The starting design is an 86-residue minibinder set against the head completion nuclease of an unclassified Caudoviricetes phage.

Target sequence: MSEQNKNVAKGHNIKNLKPRKGGHFKQGYFDASDKYVGARPVIYRSGLELKVFNLFERSPGIKHWSSEPDFIVIKYMYGGKLRQYNVDVYAEYHNGVKEIIEIKPYAQTQQPEAHRYFGKEARYAKDVETYQRNIAKWEAAWKYANENNMRFKIITDMALKQFNI

Starting binder: QSKKEYKKLISLLKSGNLALFFALFGEFEFSEKEKVEFLKILFEAFVKRNKNNPEFQQFINNYFFKTDEELKKIFEKLIKKYKKSQ

Structure prediction before any mutation:
Amino acid sequence: MSEQNKNVAKGHNIKNLKPRKGGHFKQGYFDASDKYVGARPVIYRSGLELKVFNLFERSPGIKHWSSEPDFIVIKYMYGGKLRQYNVDVYAEYHNGVKEIIEIKPYAQTQQPEAHRYFGKEARYAKDVETYQRNIAKWEAAWKYANENNMRFKIITDMALKQFNI
Amino acid sequence: QSKKEYKKLISLLKSGNLALFFALFGEFEFSEKEKVEFLKILFEAFVKRNKNNPEFQQFINNYFFKTDEELKKIFEKLIKKYKKSQ
Repeated sequence: MSEQNKNVAKGHNIKNLKPRKGGHFKQGYFDASDKYVGARPVIYRSGLELKVFNLFERSPGIKHWSSEPDFIVIKYMYGGKLRQYNVDVYAEYHNGVKEIIEIKPYAQTQQPEAHRYFGKEARYAKDVETYQRNIAKWEAAWKYANENNMRFKIITDMALKQFNI
Repeated sequence: QSKKEYKKLISLLKSGNLALFFALFGEFEFSEKEKVEFLKILFEAFVKRNKNNPEFQQFINNYFFKTDEELKKIFEKLIKKYKKSQ
């Protein structure tokens, strides 16, 4: 049943991940239960993602979930270019709710404040650009969800602290 | 507990950043009183401006009423009251 997943240790670093050069965080295979539907092997791409996957596995309200669902394709305009956004997770609840989910540190959902960047104007400009692009992505995700009778949700480290994760 | 987050979500609603509001709304737990306040602000923004916008009805049902029948009844009373005042 899960023999293809035997190489996955609970969040352990896995050498056979698709090549990710520089800047990537902890990655590995995730040993998902029958709740999971979608492509395997299941791969977490950050410690935050691993925590969310574990949360979903333990949550009785979750009926099914998918990581990097290829059946969700969202397009958005930014900087005059049409871009594609792939959500991190898709979830179905027993109560009939369906969600597309972005996993993001809480700080990155907050607008950069110029006074906190005194002497770091280039860093401020970069963070503003990143925030603006995220807002465009998230508006497109929300619109997509509305058109498909789904919710759009961002799960952050703040919510996970509430559950001692 | 979530008083700081409640105020931030109110600010997102008032500034019209609805995508981020809804994205973060489900992350935190809010009391029925707080949810009613969110609905009042959304009602003011959409009904007064958008002539029974079908998109409003769809996302409000999806985010609130699908899972909370009592909240739906409260909101229906708000709409009825608004229509009488026209």

The binder engages mainly through helices 2 and 4. On helix 2, L18, A19 and F22 gather around the target's W142, while A23 lies against the target strand F152 to I154 and makes a backbone hydrogen bond with I154. From helix 4, F59 and Y63 also meet W142, and on helix 1, K8 hydrogen bonds to the target's Q110.

All structures and binding outcomes here come from computation, not experiment. Each step mutates the parent, meaning the best design so far, and mutations always refer to the binder.

## Step 1: F22D and E27K

F22D with E27K is predicted to impair binding severely. In the parent, F22 rests against the target's W142, and E27, also on helix 2, hydrogen bonds to T156 and the backbone of A159. The variant cannot be placed reliably. Putting a charge against tryptophan and reversing another beside backbone groups could each be costly.

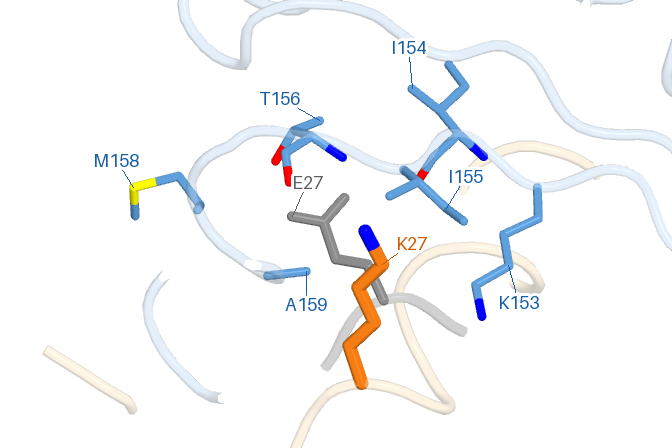
E27K overlaid on the parent's pose near target I154, T156 and A159, with the old side chain gray, the new one orange and target residues blue. Each close-up shows one of several predicted models, with close polar atoms joined by dashes; the text counts only contacts that most of the models share.

## Step 2: E55M and F59S

With E55M and F59S on helix 4, the design is predicted to bind more tightly. E55 had no lasting contact, whereas methionine lies across the target's W142, K143 and N146. S59 still touches W142, as phenylalanine did, and adds hydrogen bonds to it and N146. The binder's T67 loses its bond to R151. Either the new nonpolar cover or the hydroxyl could explain the gain, and both are carried forward.

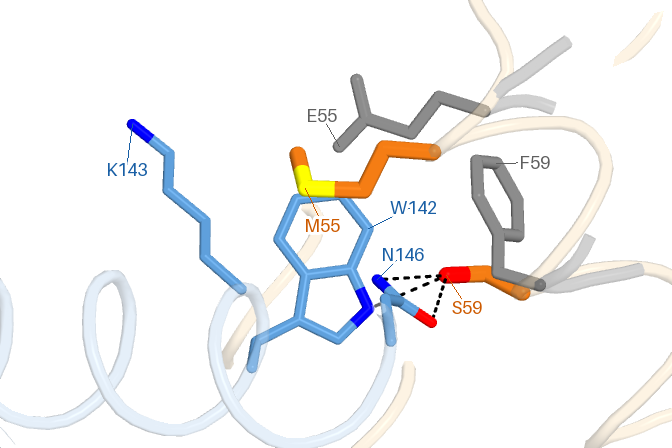
F59S and E55M beside target W142, K143 and N146.

## Step 3: E27L and F28E

The pair E27L and F28E underperforms badly in silico, leaving no trustworthy pose. Leucine cannot make E27's side-chain hydrogen bonds, and glutamate puts a charge where F28, in the loop after helix 2, sat against the target's Y106 and M158. Either could be responsible.

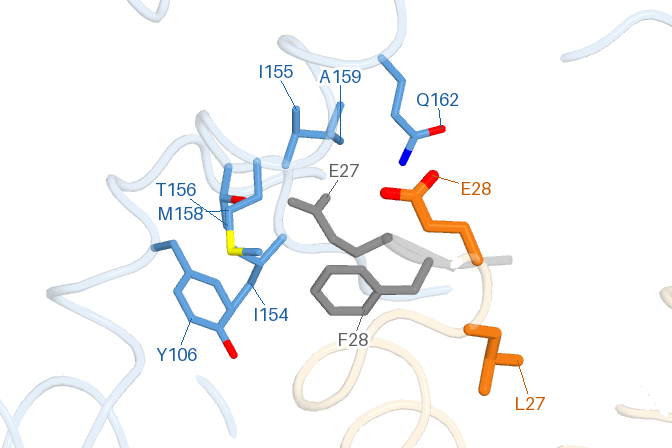
E27L and F28E overlaid on the parent's pose near target Y106, T156, M158 and A159.

## Step 4: N17Y and L24A

Combining N17Y and L24A is expected to reduce affinity sharply. N17, in a loop, only grazed the target's Y131 and I135, and tyrosine finds no stable partner. L24 on helix 2 lay against T109 and I154, which alanine fails to reach. The binder's L20 gains I135 and F28 trades Y106 for A159, while E27 loses its bond to A159. Underfilling position 24 is a plausible cause, though not an isolated one.

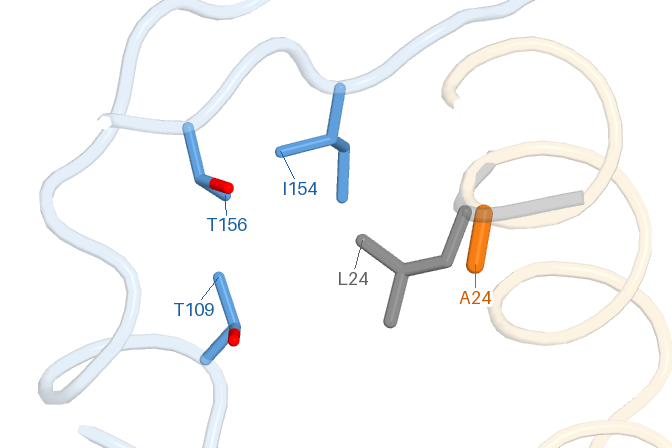
L24A beside target T109, I154 and T156.

## Step 5: E5F and A23L

A variant carrying E5F and A23L is predicted to bind far more weakly, and its placement is uncertain. E5 on helix 1 hydrogen bonded to the target's Y106 and touched M158, and phenylalanine cannot keep that bond. A23 sits right against the target strand, so leucine may push the backbones apart.

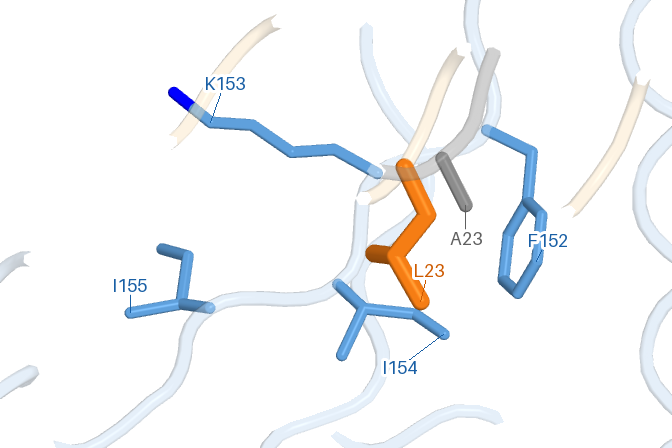
A23L overlaid on the parent's pose at target F152 to I155.

## Step 6: G26K and F28S

Together, G26K and F28S are predicted to impair binding greatly. No convincing complex emerges. G26 on helix 2 just brushed the target's K153, so lysine could bring crowding and like-charge repulsion. Serine, meanwhile, removes the ring that covered Y106 and M158.

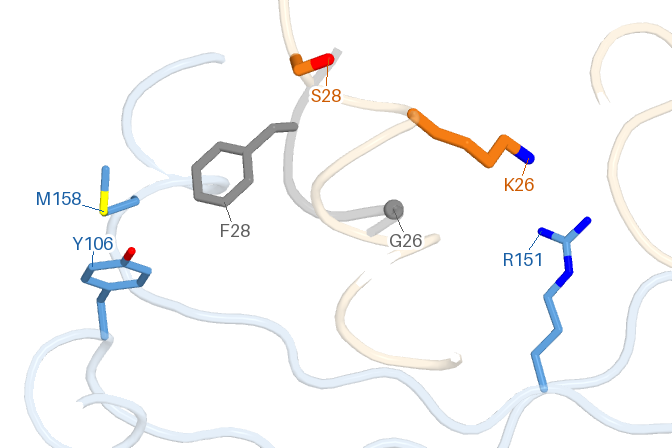
F28S and G26K overlaid on the parent's pose near target Y106, R151 and M158.

## Step 7: A23P and Y63H

Introducing A23P and Y63H is expected to reduce affinity drastically, with no dependable pose. Proline lacks an amide hydrogen and distorts helices, a likely problem where A23 bonds to the backbone of the target's I154. Y63 lay along R151 and hydrogen bonded to the F152 backbone, which the shorter histidine may not reach.

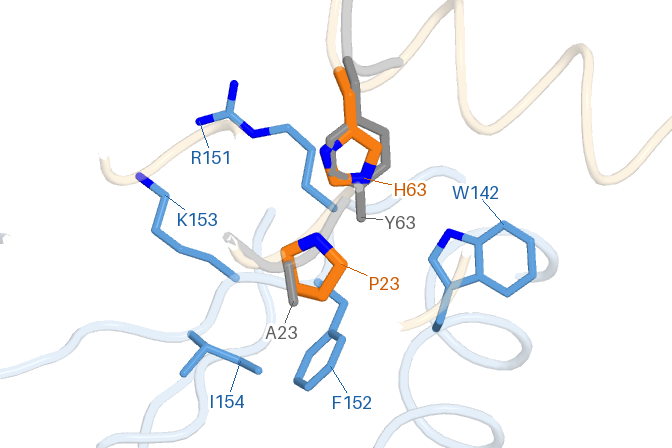
A23P and Y63H with target W142 and R151 to I154.

## Step 8: E27S

E27S alone outperforms the parent in silico. Glutamate's contacts with the target's T156 and A159 give way to a serine hydrogen bond with the I154 backbone. The binder's backbone at S27 and E29 now bonds to Q162, and F28 gains A159. A small polar residue seems to let this end of helix 2 settle closer, and the acidic charge is evidently dispensable. S27 is retained.

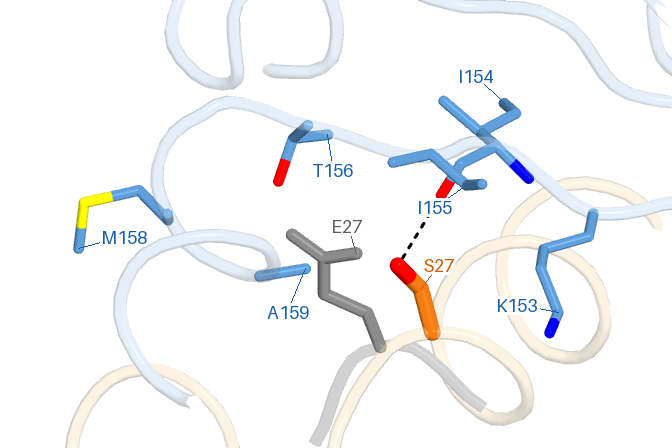
E27S beside target I154, T156 and A159.

## Step 9: S27L and M55R

S27L plus M55R is predicted to bind much more weakly, and the binder's position becomes unreliable. Leucine removes the hydroxyl that bonded to the target's I154. Arginine brings a positive charge next to K143, where methionine also covered W142 and N146. Leucine at 27 has again accompanied a steep drop, but never on its own.

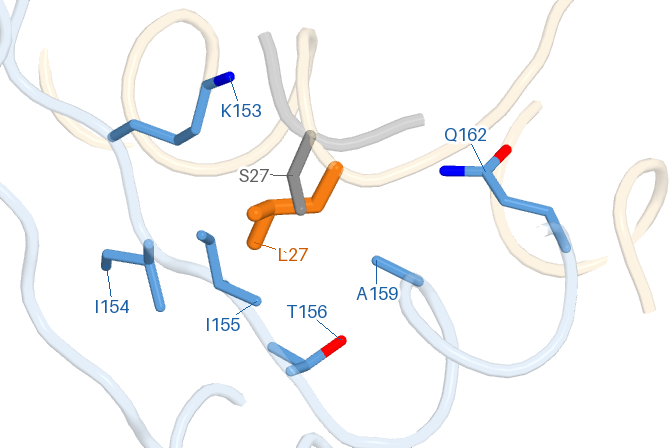
S27L overlaid on the parent's pose near target I154, T156 and Q162.

## Step 10: Q1L and F22L

Q1L with F22L leaves predicted binding essentially unchanged, so the parent stays. Neither residue at the N-terminus holds a contact, and L22 meets the target's W142 as F22 did. Elsewhere, the binder's E5 picks up Y106 and M158, while F28 exchanges Y106 for Q162. Position 22 apparently accepts a nonpolar side chain without a ring.

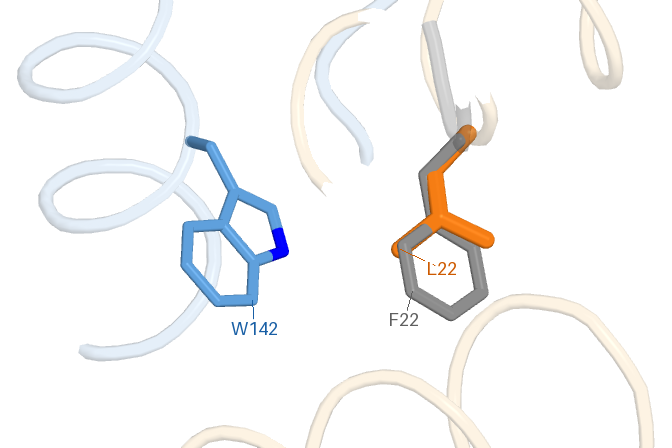
F22L against target W142.

## Step 11: L24H and G26A

L24H and G26A, both on helix 2, are expected to enhance affinity. Histidine gives up the target's I154 but keeps T109, adds a hydrogen bond to it and reaches Y106. Alanine's methyl rests on K153, which glycine hardly met, and may also steady the helix. The binder's F28 shifts from Y106 to Q162, and N62 and K66 engage N149 as N62 releases R151. The credit cannot be divided, and both mutations enter the parent.

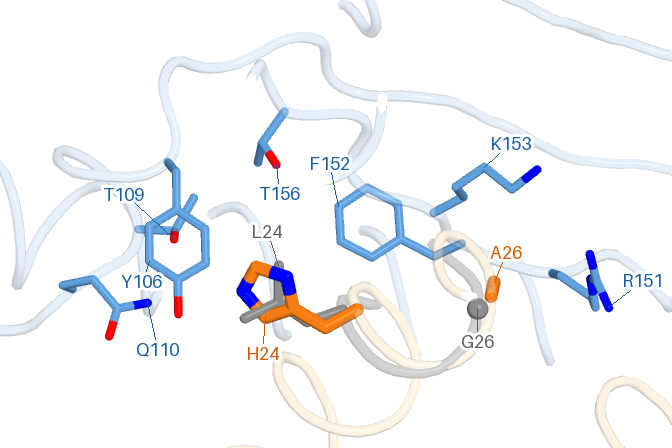
L24H and G26A with target Y106, T109 and K153.

## Step 12: A23G

A23G performs about as well as the parent in silico and is not adopted. Glycine keeps the backbone bond to the target's I154 but loses alanine's side-chain contacts with the strand, and the binder's K66 lets go of N149. Alongside the leucine and proline variants, this suggests that a close backbone approach matters more than the methyl.

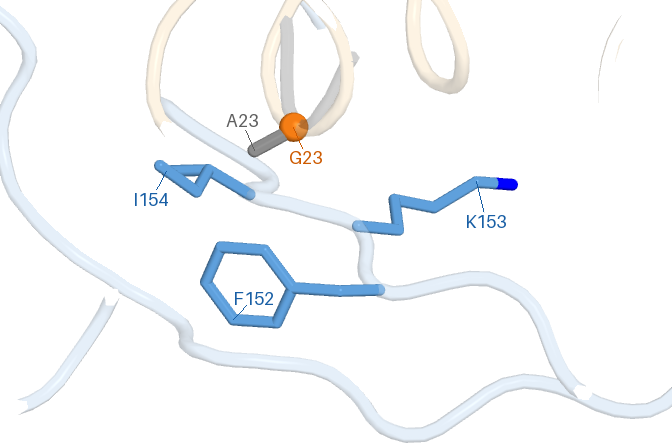
A23G against target F152, K153 and I154.

## Step 13: L20R and Y63N

Making L20R and Y63N is predicted to impair binding heavily, and no credible arrangement is found. L20 on helix 2 nestled against the target's I135 and W138, an unpromising place for a charge. Asparagine probably cannot replace Y63's ring against W142 and R151 or its bond to F152.

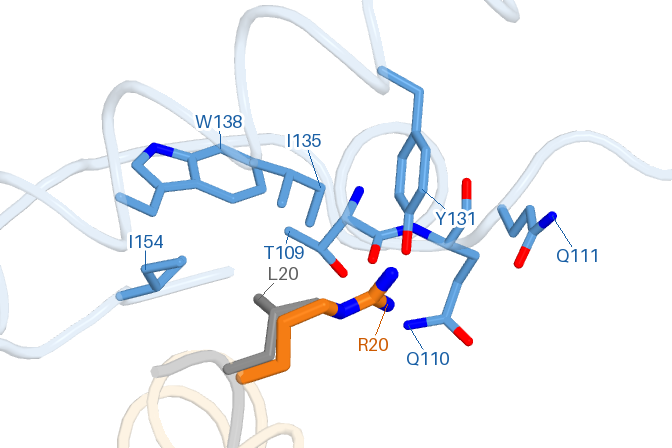
L20R overlaid on the parent's pose near target Y131, I135 and W138.

## Step 14: Q1F

Q1F is expected to have little effect on affinity, and the parent stands. In this parent, Q1 hydrogen bonds to the backbone of the target's M158, whereas phenylalanine holds no contact. The binder's E5 gains M158, and N62 and K66 lose contacts with N149. The terminus appears to contribute little.

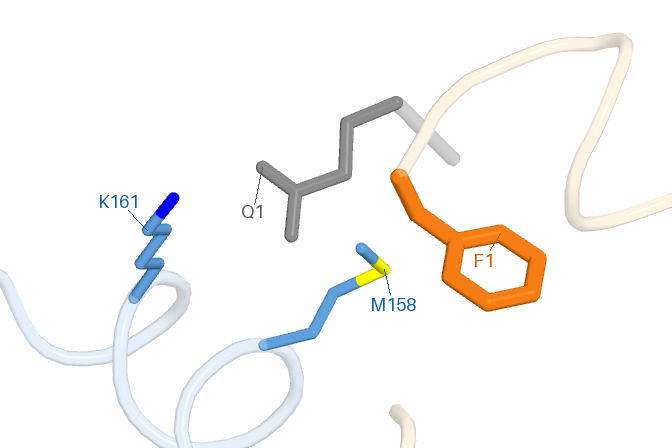
Q1F near target M158 and K161.

## Step 15: K4E and S59M

With K4E and S59M, the design is predicted to bind about as tightly as the parent, which is kept. Position 4 on helix 1 makes no persistent contact with either charge. M59 touches the target's W142 and N146 without serine's hydrogen bonds. The binder's M55 loses W142 and K143, Q58 stops resting on N146, and N62 gains a bond to N149. Serine's hydroxyl therefore seems replaceable.

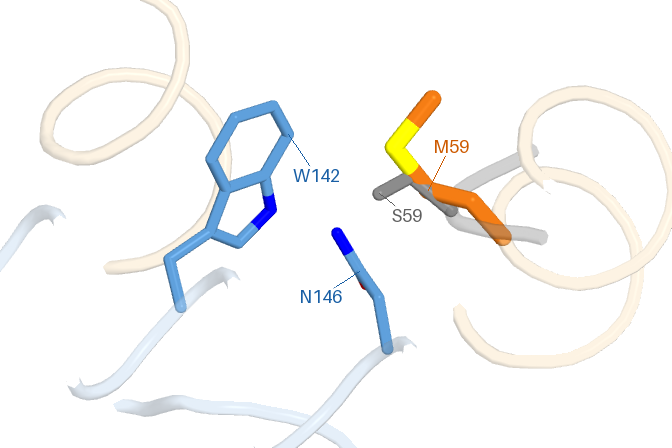
S59M beside target W142 and N146.

## What this target wants

The best design comes from step 11 and carries L24H, G26A, E27S, E55M and F59S. It far outperforms the start in silico, with a confidently modelled interface.

Final binder: QSKKEYKKLISLLKSGNLALFFAHFASFEFSEKEKVEFLKILFEAFVKRNKNNPMFQQSINNYFFKTDEELKKIFEKLIKKYKKSQ

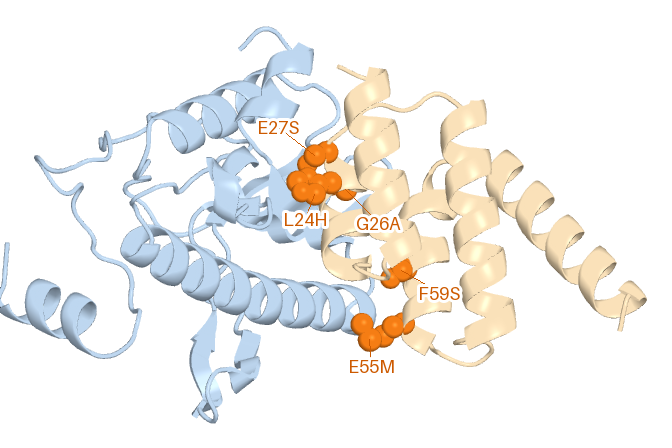
The final complex, with the target pale blue, the binder pale orange and side chains that differ from the start as orange spheres.

The predictions favor nonpolar cover around the target's W142, supplied by the binder's L18, A19, phenylalanine or leucine at 22, and Y63. Nearby, M55 paired with S59 does well, and 59 also accepts methionine. L20 covers the target's I135 and W138.

Along the target strand, they favor small residues: alanine or glycine at 23, alanine at 26 and serine at 27, with hydrogen bonds from 23 and 27 to the I154 backbone. Position 24 seems to need enough bulk to reach T109, with histidine adding a polar contact, and F28 covers M158, A159 and Q162. Positions 1 and 4 look permissive.

The changes to avoid are charges at 20, 22 and 55 in place of nonpolar residues, leucine or proline at 23, lysine at 26, lysine or leucine at 27, alanine at 24, and polar replacements for F28 or Y63. Each was tried only within a pair, so these cautions remain inferences.